# Fitting a minibinder to a galactosyltransferase-related protein

How can a small helical protein cover exposed hydrophobic side chains when charged groups, which are costly to take out of water, sit right beside them? That was the problem posed by a helix and its neighbouring loops on a galactosyltransferase-related protein from Bacillales.

The target sequence: MFENVSIIIPFQNDYGPRLDAYLWVKKFFQTTMPNAELIVGTTNGGRFNKAKAVNLAAKEATRDILLIVDADTVFDPNIILESIKLLRDAAWVIPFTEVYDLPIEITERVLRNKPGWPLNVKLEECQKVNWMYDGFAGKVNLIPKRNFEKVGGFDERFVGWGGEDDAFAWSVNTLCGKYVNYDAKVFHFWHPPAFNPDSSGNDALVARYMFANGNKEEMLKIIRER

The starting 86-residue binder: SREDEYMERVEKIYEEVENGLTPEEAEEKLEEVKELRKEIKEHKSDDFEKLQKLKKRFLNVAGTFFISLYQNGNLNAPELANEVLR

The two are predicted to dock like this:
């Protein structure tokens, strides 16, 4: 199972709580999806650049399907088996409809346990995320490598926090086809709040993608500028 | 909280855009969007998740507003959005 999958985890070591979650998540995928290729993408900078981290890892990926997953997110591996079936008729898959945040105490409990599925949590111990919007494509996605390459991956001009996931989604939806969701839950580990007071440099770029959504010629112009 | 107050203003803009704006209302709304952008951009908060939610929703609503301007004949709306959201 999962022999056709490359798991991509963008991560920058903070030598703290994010590292702890990442190590658990990495072992989780090694245990639950042992036949998948697993590649951790990193950057050489002070500020984390998810777009560059994903693109560097994707360049090394050898399998036909990319599973791109944040370093603090886990889920039932069966979601991926079902999502692969959906790729027969969809350009890519967002393999969830609901995100649940684990509070710090619940995260610490899970991280003390051996990595694996199911998690030792009850849904009532988690906080269902209520800020998701239509078209949300962060946390986890499943995309054929050829479609990832067709859009040139993530736009690395997004530096710092925010916008890169939306821009990626609009580029893939426009040039390859709209994603479908698989109706499932994903679980997000607690981490200390990140202070990100000004990512406004990304907002104008994300707005360009928003205007180009559904217009292949305009989207290609943006991608060619990269 | 202050984030909640900003969110209420953002949601009001969204409702007004969705209901349709006259050209005069659109010009006034543009100034509101510019002002709110500046306020949210300068706002500092200990509640990172609430701040992220606010910034993301504002961007979505502002984008919807600029797309509405474009669809109603303001062909300069993409450049205007770039200026305001820079």
């Amino acid at each position: 199972m999962f022999e056709n999958v490359s798991i991509i985890i963008p991560f920058q070591n903070d030598y703290g709580p994010r590292l702890d979650a990442y190590l658990w998540v990495k072992k989780f995928f090694q245990t639950t999806m042992p036949n998948a290729e697993l590649i951790v993408g990193t950057t050489n900078g002070g500020r984390f650049n998810k777009a560059k981290a994903v693109n560097l890892a994707a360049k090394e990926a050898t399998r036909d399907i990319l599973l791109i997953v944040d370093a603090d997110t886990v889920f039932d591996p069966n979601i991926i088996l079902e999502s692969i079936k959906l790729l027969r008729d969809a350009a890519w898959v967002i393999p969830f409809t609901e995100v649940y945040d684990l509070p710090i105490e619940i995260t610490e409990r899970v991280l003390r346990n051996k990595p694996g599925w199911p998690l030792n949590v009850k849904l009532e111990e988690c906080q269902k995320v209520n800020w998701m919007y239509d078209g949300f494509a962060g946390k986890v996605n499943l995309i054929p490598k050829r479609n990832f390459e067709k859009v040139g991956g993530f736009d690395e001009r997004f530096v710092g926090w925010g916008g890169e996931d939306d821009a990626f989604a609009w580029s893939v939806n426009t040039l390859c086809g709209k994603y479908v969701n698989y109706d499932a839950k994903v679980f997000h580990f607690w981490h200390p709040p990140a202070f990100n007071p000004d990512s406004s440099g990304n907002d104008a770029l994300v707005a360009r993608y928003m205007f180009a959504n559904g217009n292949k010629e305009e989207m290609l112009k943006i991608i060619r500028e990269r | 909280s202050r984030e909640d107050e900003y969110m209420e203003r953002v949601e009001k803009i969204y409702e007004e855009v969705e209901n349709g704006l006259t050209p005069e209302e659109a010009e006034e709304k543009l100034e509101e969007v510019k002002e709110l952008r500046k306020e949210i951009k300068e706002h500092k908060s200990d509640d990172f998740e609430k701040l992220q939610k606010l910034k993301k929703r504002f961007l979505n609503v502002a984008g919807t507003f600029f797309i509405s301007l474009y669809q109603n004949g303001n062909l300069n709306a993409p450049e205007l959005a770039n200026e305001v959201l820079r």

The target helix displayed V206, A207, M210 and F211 alongside the charged D203 and R208, and the binder faced the site with its second, third and fourth helices. Each trial was compared with the parent sequence, meaning the best design up to that point. All structures and binding outcomes here came from computational prediction, and none was measured.

## Trial 1: I67→V and Y70→F

Together, I67→V and Y70→F in helix 3 were predicted to impair binding severely. I67 had rested against target M210 and F211, and Y70 against F211. The variant had no reliable pose, so the cost of losing a methyl group and a hydroxyl could not be traced to specific contacts.

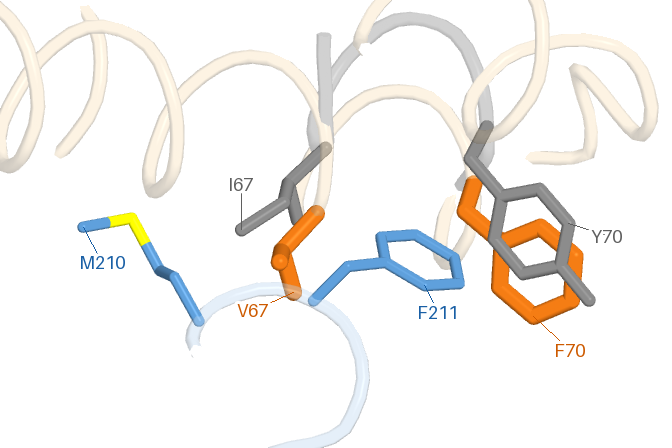
I67→V and Y70→F beside target M210 and F211, with old side chains gray, new ones orange and target residues blue. These views use one predicted model apiece and draw its polar contacts as dashes; a bond that most other predictions lack is treated as absent in the text.

## Trial 2: Q52→F and I67→L

Pairing Q52→F with I67→L was predicted to impair binding. In helix 3, Q52 had lain against target W161, and I67 against M210 and F211. Added aromatic bulk or altered branching may have fitted poorly, but the complex was too uncertain to tell.

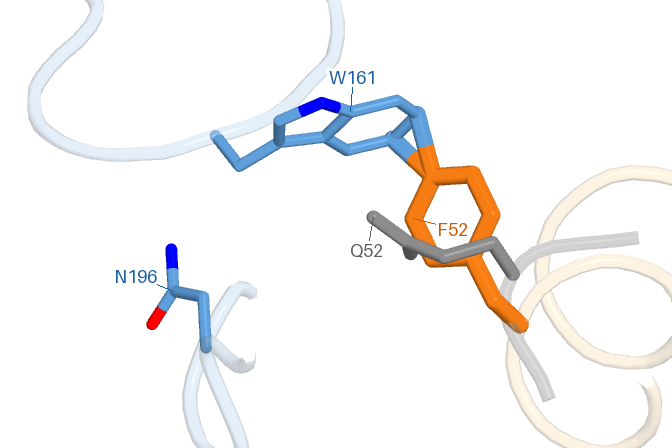
Q52→F near target W161 and N196.

## Trial 3: K55→R and N82→E

K55→R and N82→E were predicted to improve binding greatly. In helix 4, N82 had only grazed target A204, whereas E82 lay against R208 and formed a salt bridge with it. R55 in helix 3 brushed target N196, and binder A77 gained contact with F211. The charge pair offered a plausible explanation, although neither mutation was tested alone. Both entered the parent sequence.

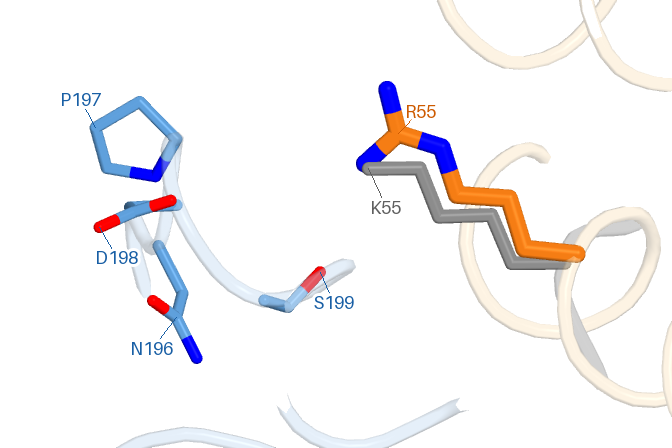
K55→R beside target N196, P197, D198 and S199.

## Trial 4: F48→L and G63→L

With F48→L and G63→L in helix 3, binding was predicted to improve. G63 had scarcely reached target M210, while L63 covered A207 and M210. L48 kept the contact with target F195 but gave up P193, and binder K53 lost its contacts with N130 and W131. Leucine may have filled a hydrophobic gap at 63, though binder E49 also left the like-charged target D101. Both mutations were kept.

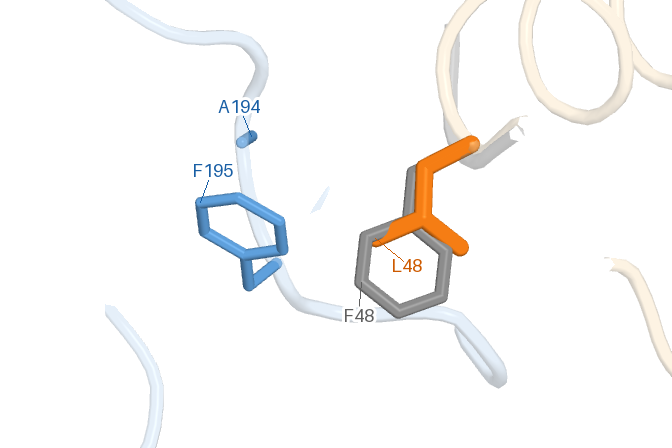
F48→L near target A194 and F195, with the old binder laid onto the new pose.

## Trial 5: I67→M

On its own, I67→M was predicted to improve binding. Methionine met the same target residues, M210 and F211, so its flexible, unbranched chain perhaps fitted them more closely. Elsewhere, binder L59 gained contact with V206, and R37 lost a hydrogen bond to the target's S200 backbone. M67 was carried forward.

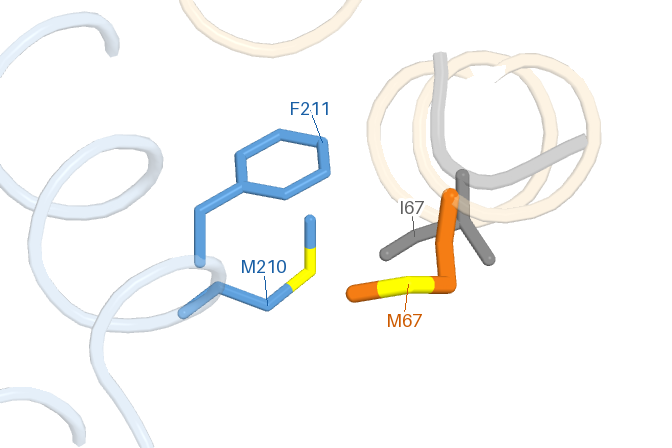
I67→M with target M210 and F211.

## Trial 6: K41→R

K41→R in helix 2 left predicted binding about the same. Arginine preserved the charge but only skimmed target S200, where lysine had rested, while binder K56 picked up target W161. The parent sequence kept K41.

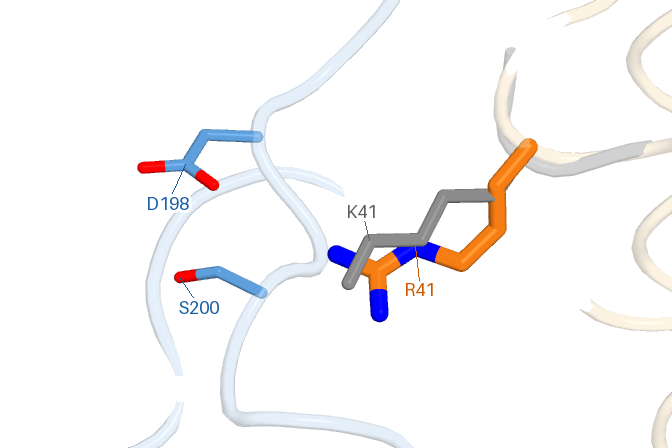
K41→R near target D198 and S200.

## Trial 7: R55→M and L59→F

The helix 3 mutations R55→M and L59→F were predicted to impair binding. M55 settled against target F195 and P197, where arginine had only brushed the loop, and F59 retained leucine's partners, D203 and V206. These contacts did not explain the decline, though a rigid ring might have suited that spot less well.

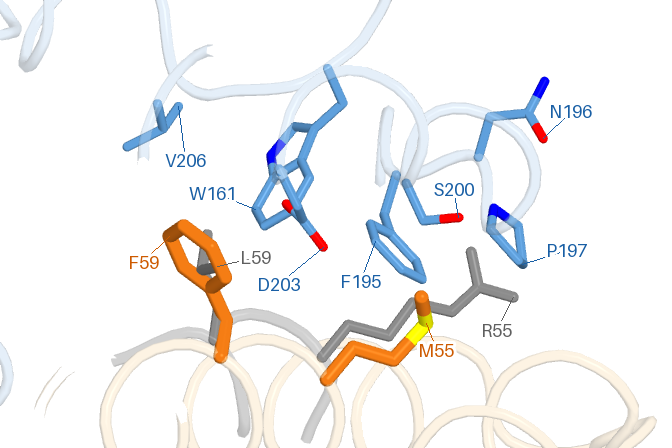
R55→M and L59→F among target residues including F195, P197, D203 and V206.

## Trial 8: Q52→M

Little change in binding was predicted for Q52→M. Glutamine's hydrogen bond to the backbone of target A194 gave way to methionine packing against W161. This looked like an even trade of polar for nonpolar contact, and Q52 stayed.

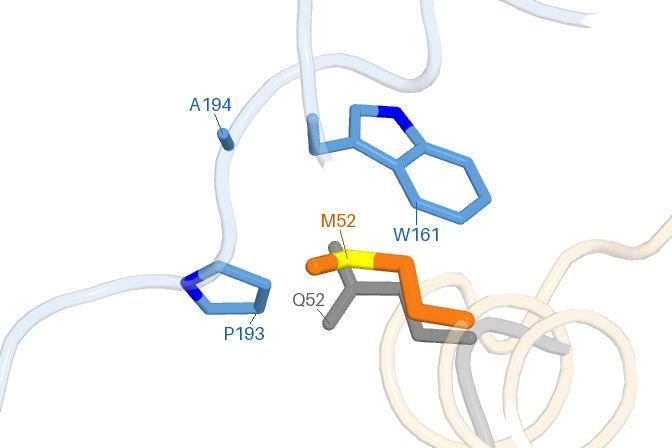
Q52→M beside target W161, P193 and A194.

## Trial 9: L85→Y

L85→Y in helix 4 was predicted to impair binding sharply. Tyrosine still met target D203 and A204, but binder R37 lost its packing and salt bridge with D203, and L59 lost V206. The larger ring may have pushed neighbouring parts of the interface apart.

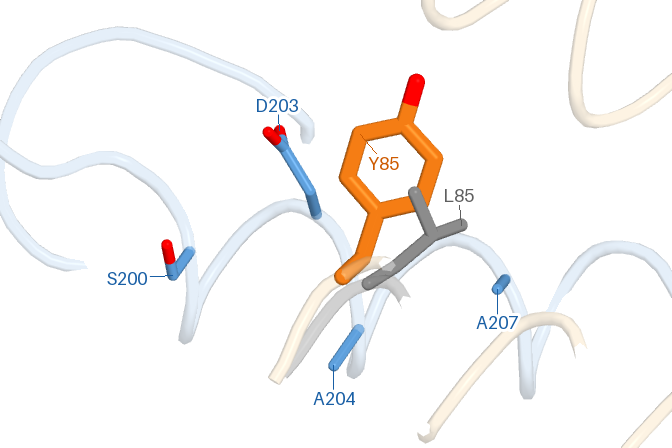
L85→Y with target S200, D203, A204 and A207.

## Trial 10: Q52→S and L59→F

Combining Q52→S with L59→F was predicted to impair binding. The short serine lost the hydrogen bond to target A194. F59 remained on D203 and V206, while binder R37 stopped packing against D203. Phenylalanine had now appeared in two setbacks, which suggested a poor fit without isolating it.

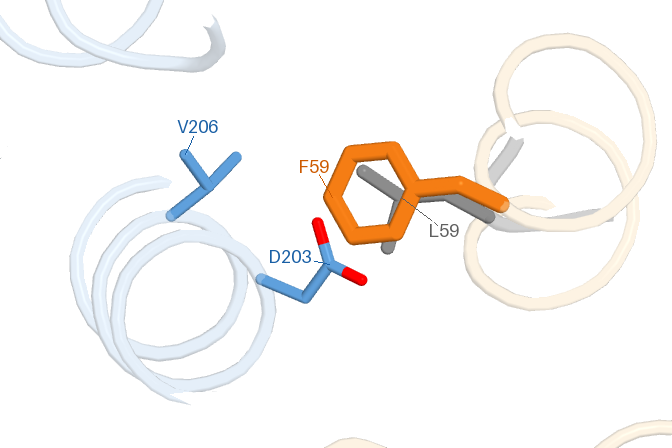
L59→F beside target D203 and V206.

## Trial 11: R86→M

R86→M, at the binder's C terminus, was predicted to leave binding essentially unchanged. Both side chains merely grazed target S200 and A204, so the charge probably mattered little there. The mutation was not kept.

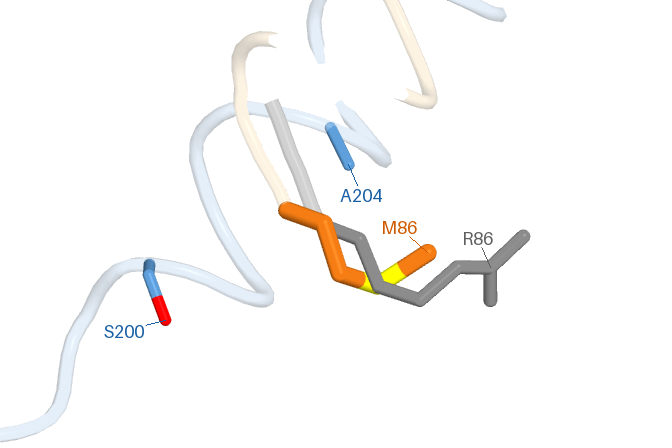
R86→M near target S200 and A204.

## Trial 12: A81→M and L85→V

In helix 4, A81→M with L85→V was predicted to impair binding greatly. M81 pressed against target A207 and F211, which alanine had hardly reached, and V85 stayed on D203 and A204. However, binder R37 and L59 lost their packing against D203 and V206, respectively. Redistributing bulk may have changed how the helices sat.

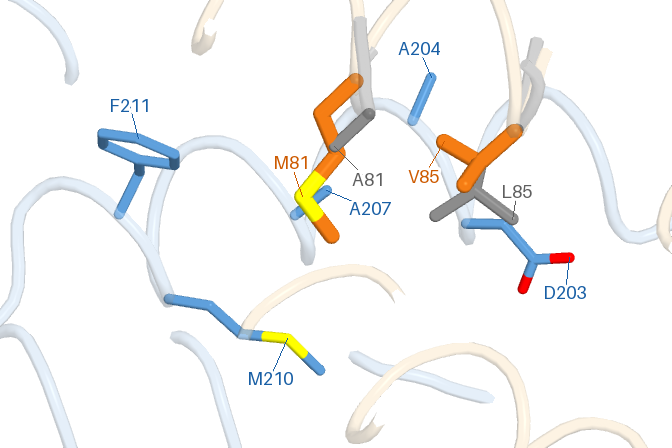
A81→M and L85→V with target D203, A204, A207, M210 and F211.

## Trial 13: F66→G and A81→L

Predicted binding held roughly steady with F66→G and A81→L. Removing the helix 3 ring nearly erased its contact with target F211, but L81 now leaned on that residue, possibly compensating. Binder R37 and L59 again lost packing, so those losses alone did not always signal a penalty. Neither mutation was adopted.

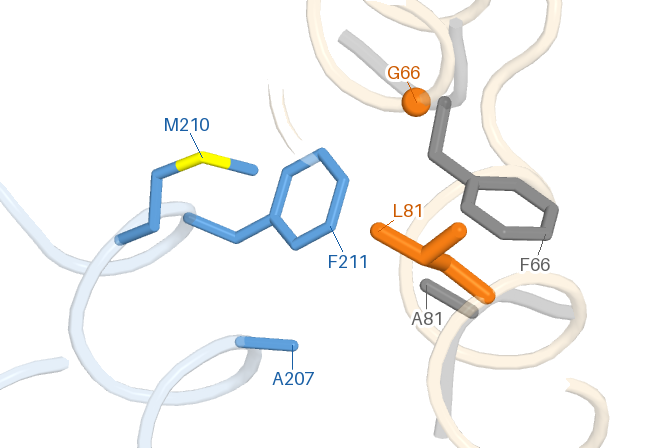
F66→G and A81→L around target A207, M210 and F211.

## Trial 14: R37→E and R86→V

R37→E and R86→V were predicted to impair binding. Reversing the charge in helix 2 removed the salt bridge to target D203 and left E37 without a stable partner. That loss probably outweighed a new hydrogen bond between the backbones of V86 and target G201.

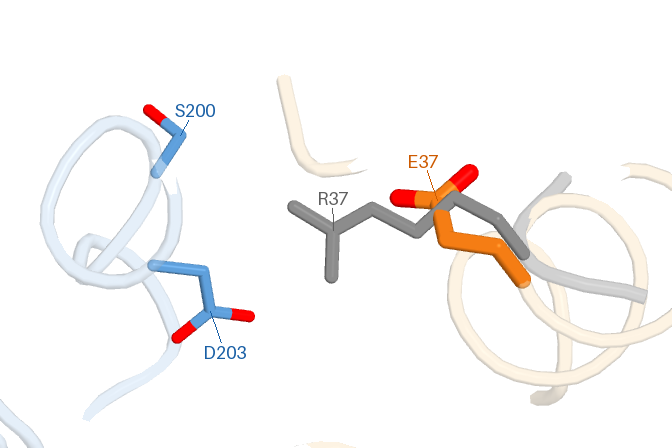
R37→E near target S200 and D203.

## Trial 15: P78→Y and L85→M

A large impairment of binding was predicted for P78→Y with L85→M. Y78 kept proline's contact with target F211, which binder A81 also gained, but M85 held D203 without A204. Binder E82 lost its salt bridge to R208, suggesting that one or both mutations had displaced helix 4.

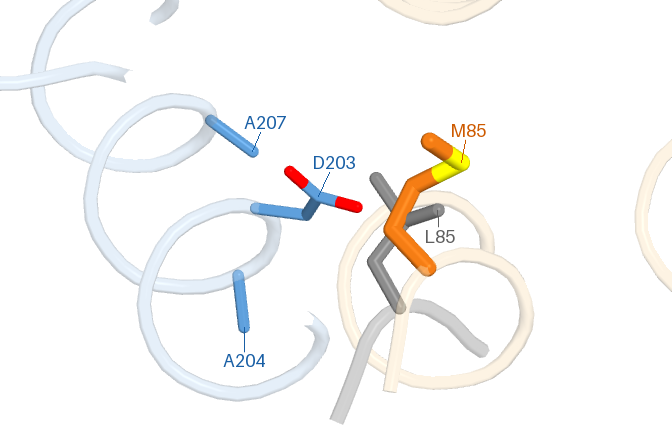
L85→M beside target D203, A204 and A207.

## Trial 16: L85→K

L85→K was predicted to impair binding severely. Leucine had nestled against target D203 and A204. Although lysine could in principle pair with the aspartate, no dependable pose emerged. Burying a charge in a close-packed spot may have cost too much.

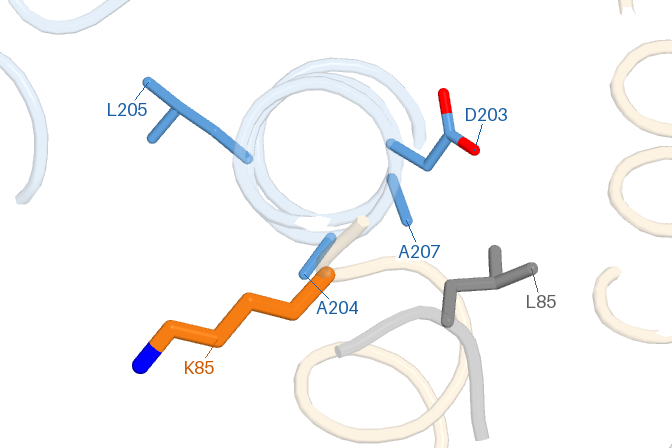
L85→K near target D203, A204, L205 and A207, with the variant laid onto the parent's pose.

## Trial 17: E82→D

E82→D made little difference to predicted binding. The shorter acid lost the salt bridge to target R208 and only brushed A204. That cautioned against crediting the bridge alone for the gain in trial 3, or blaming its loss alone in trial 15. E82 stayed.

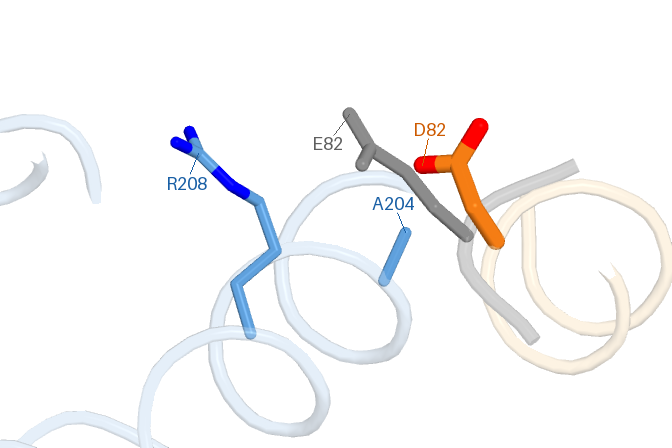
E82→D with target A204 and R208.

## Trial 18: R37→N and L59→A

Together, R37→N and L59→A were predicted to impair binding. N37 lost arginine's hold on target D203, while A59 gave up V206 and scarcely reached D203. Both charge pairing and nonpolar coverage were reduced, and either could have been responsible.

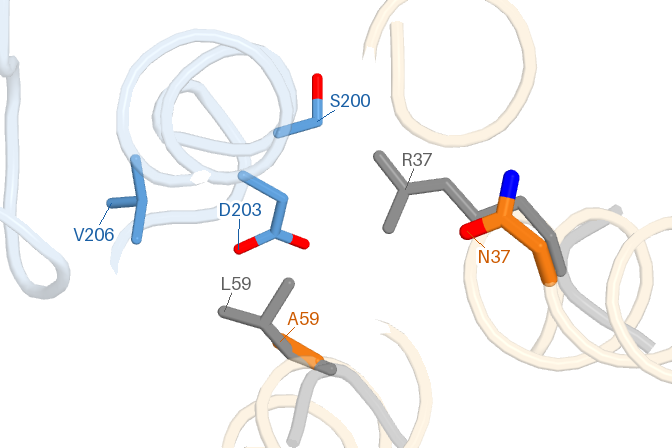
R37→N and L59→A near target S200, D203 and V206.

## The design with F48→L, K55→R, G63→L, I67→M and N82→E

The best design overall came from trial 5 and was predicted to bind far better than the start, with a confidently modelled interface.

Its sequence: SREDEYMERVEKIYEEVENGLTPEEAEEKLEEVKELRKEIKEHKSDDLEKLQKLRKRFLNVALTFFMSLYQNGNLNAPELAEEVLR

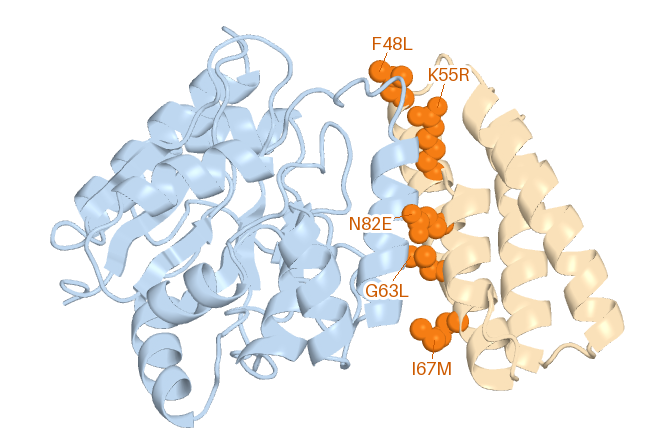
The whole final complex, with the target pale blue, the binder pale orange and side chains that differ from the start as orange spheres.

## What this target wanted from a binder

The predictions favored nonpolar coverage of the target helix: binder L59 on V206, L63 on A207 and M210, and a flexible M67 on M210 and F211, with F66, Y70 and P78 also surrounding F211. Only M67 had its benefit isolated. Along the target loop, L48 covered F195, and position 52 accepted either glutamine or methionine.

Around target D203, the predictions favored a positive R37 and leucine at 85. An acid at 82 suited the region near target R208, though its salt bridge appeared dispensable, and positions 41 and 86 tolerated the single mutations tried.

The predictions argued against variants that removed the positive charge at 37, enlarged or shrank L59, or trimmed positions 67 and 70 together, although all that evidence came from paired mutations. Most of all, they argued against replacing L85: every variant that did so, whether with an aromatic, β-branched, flexible or charged side chain, was predicted to bind far worse.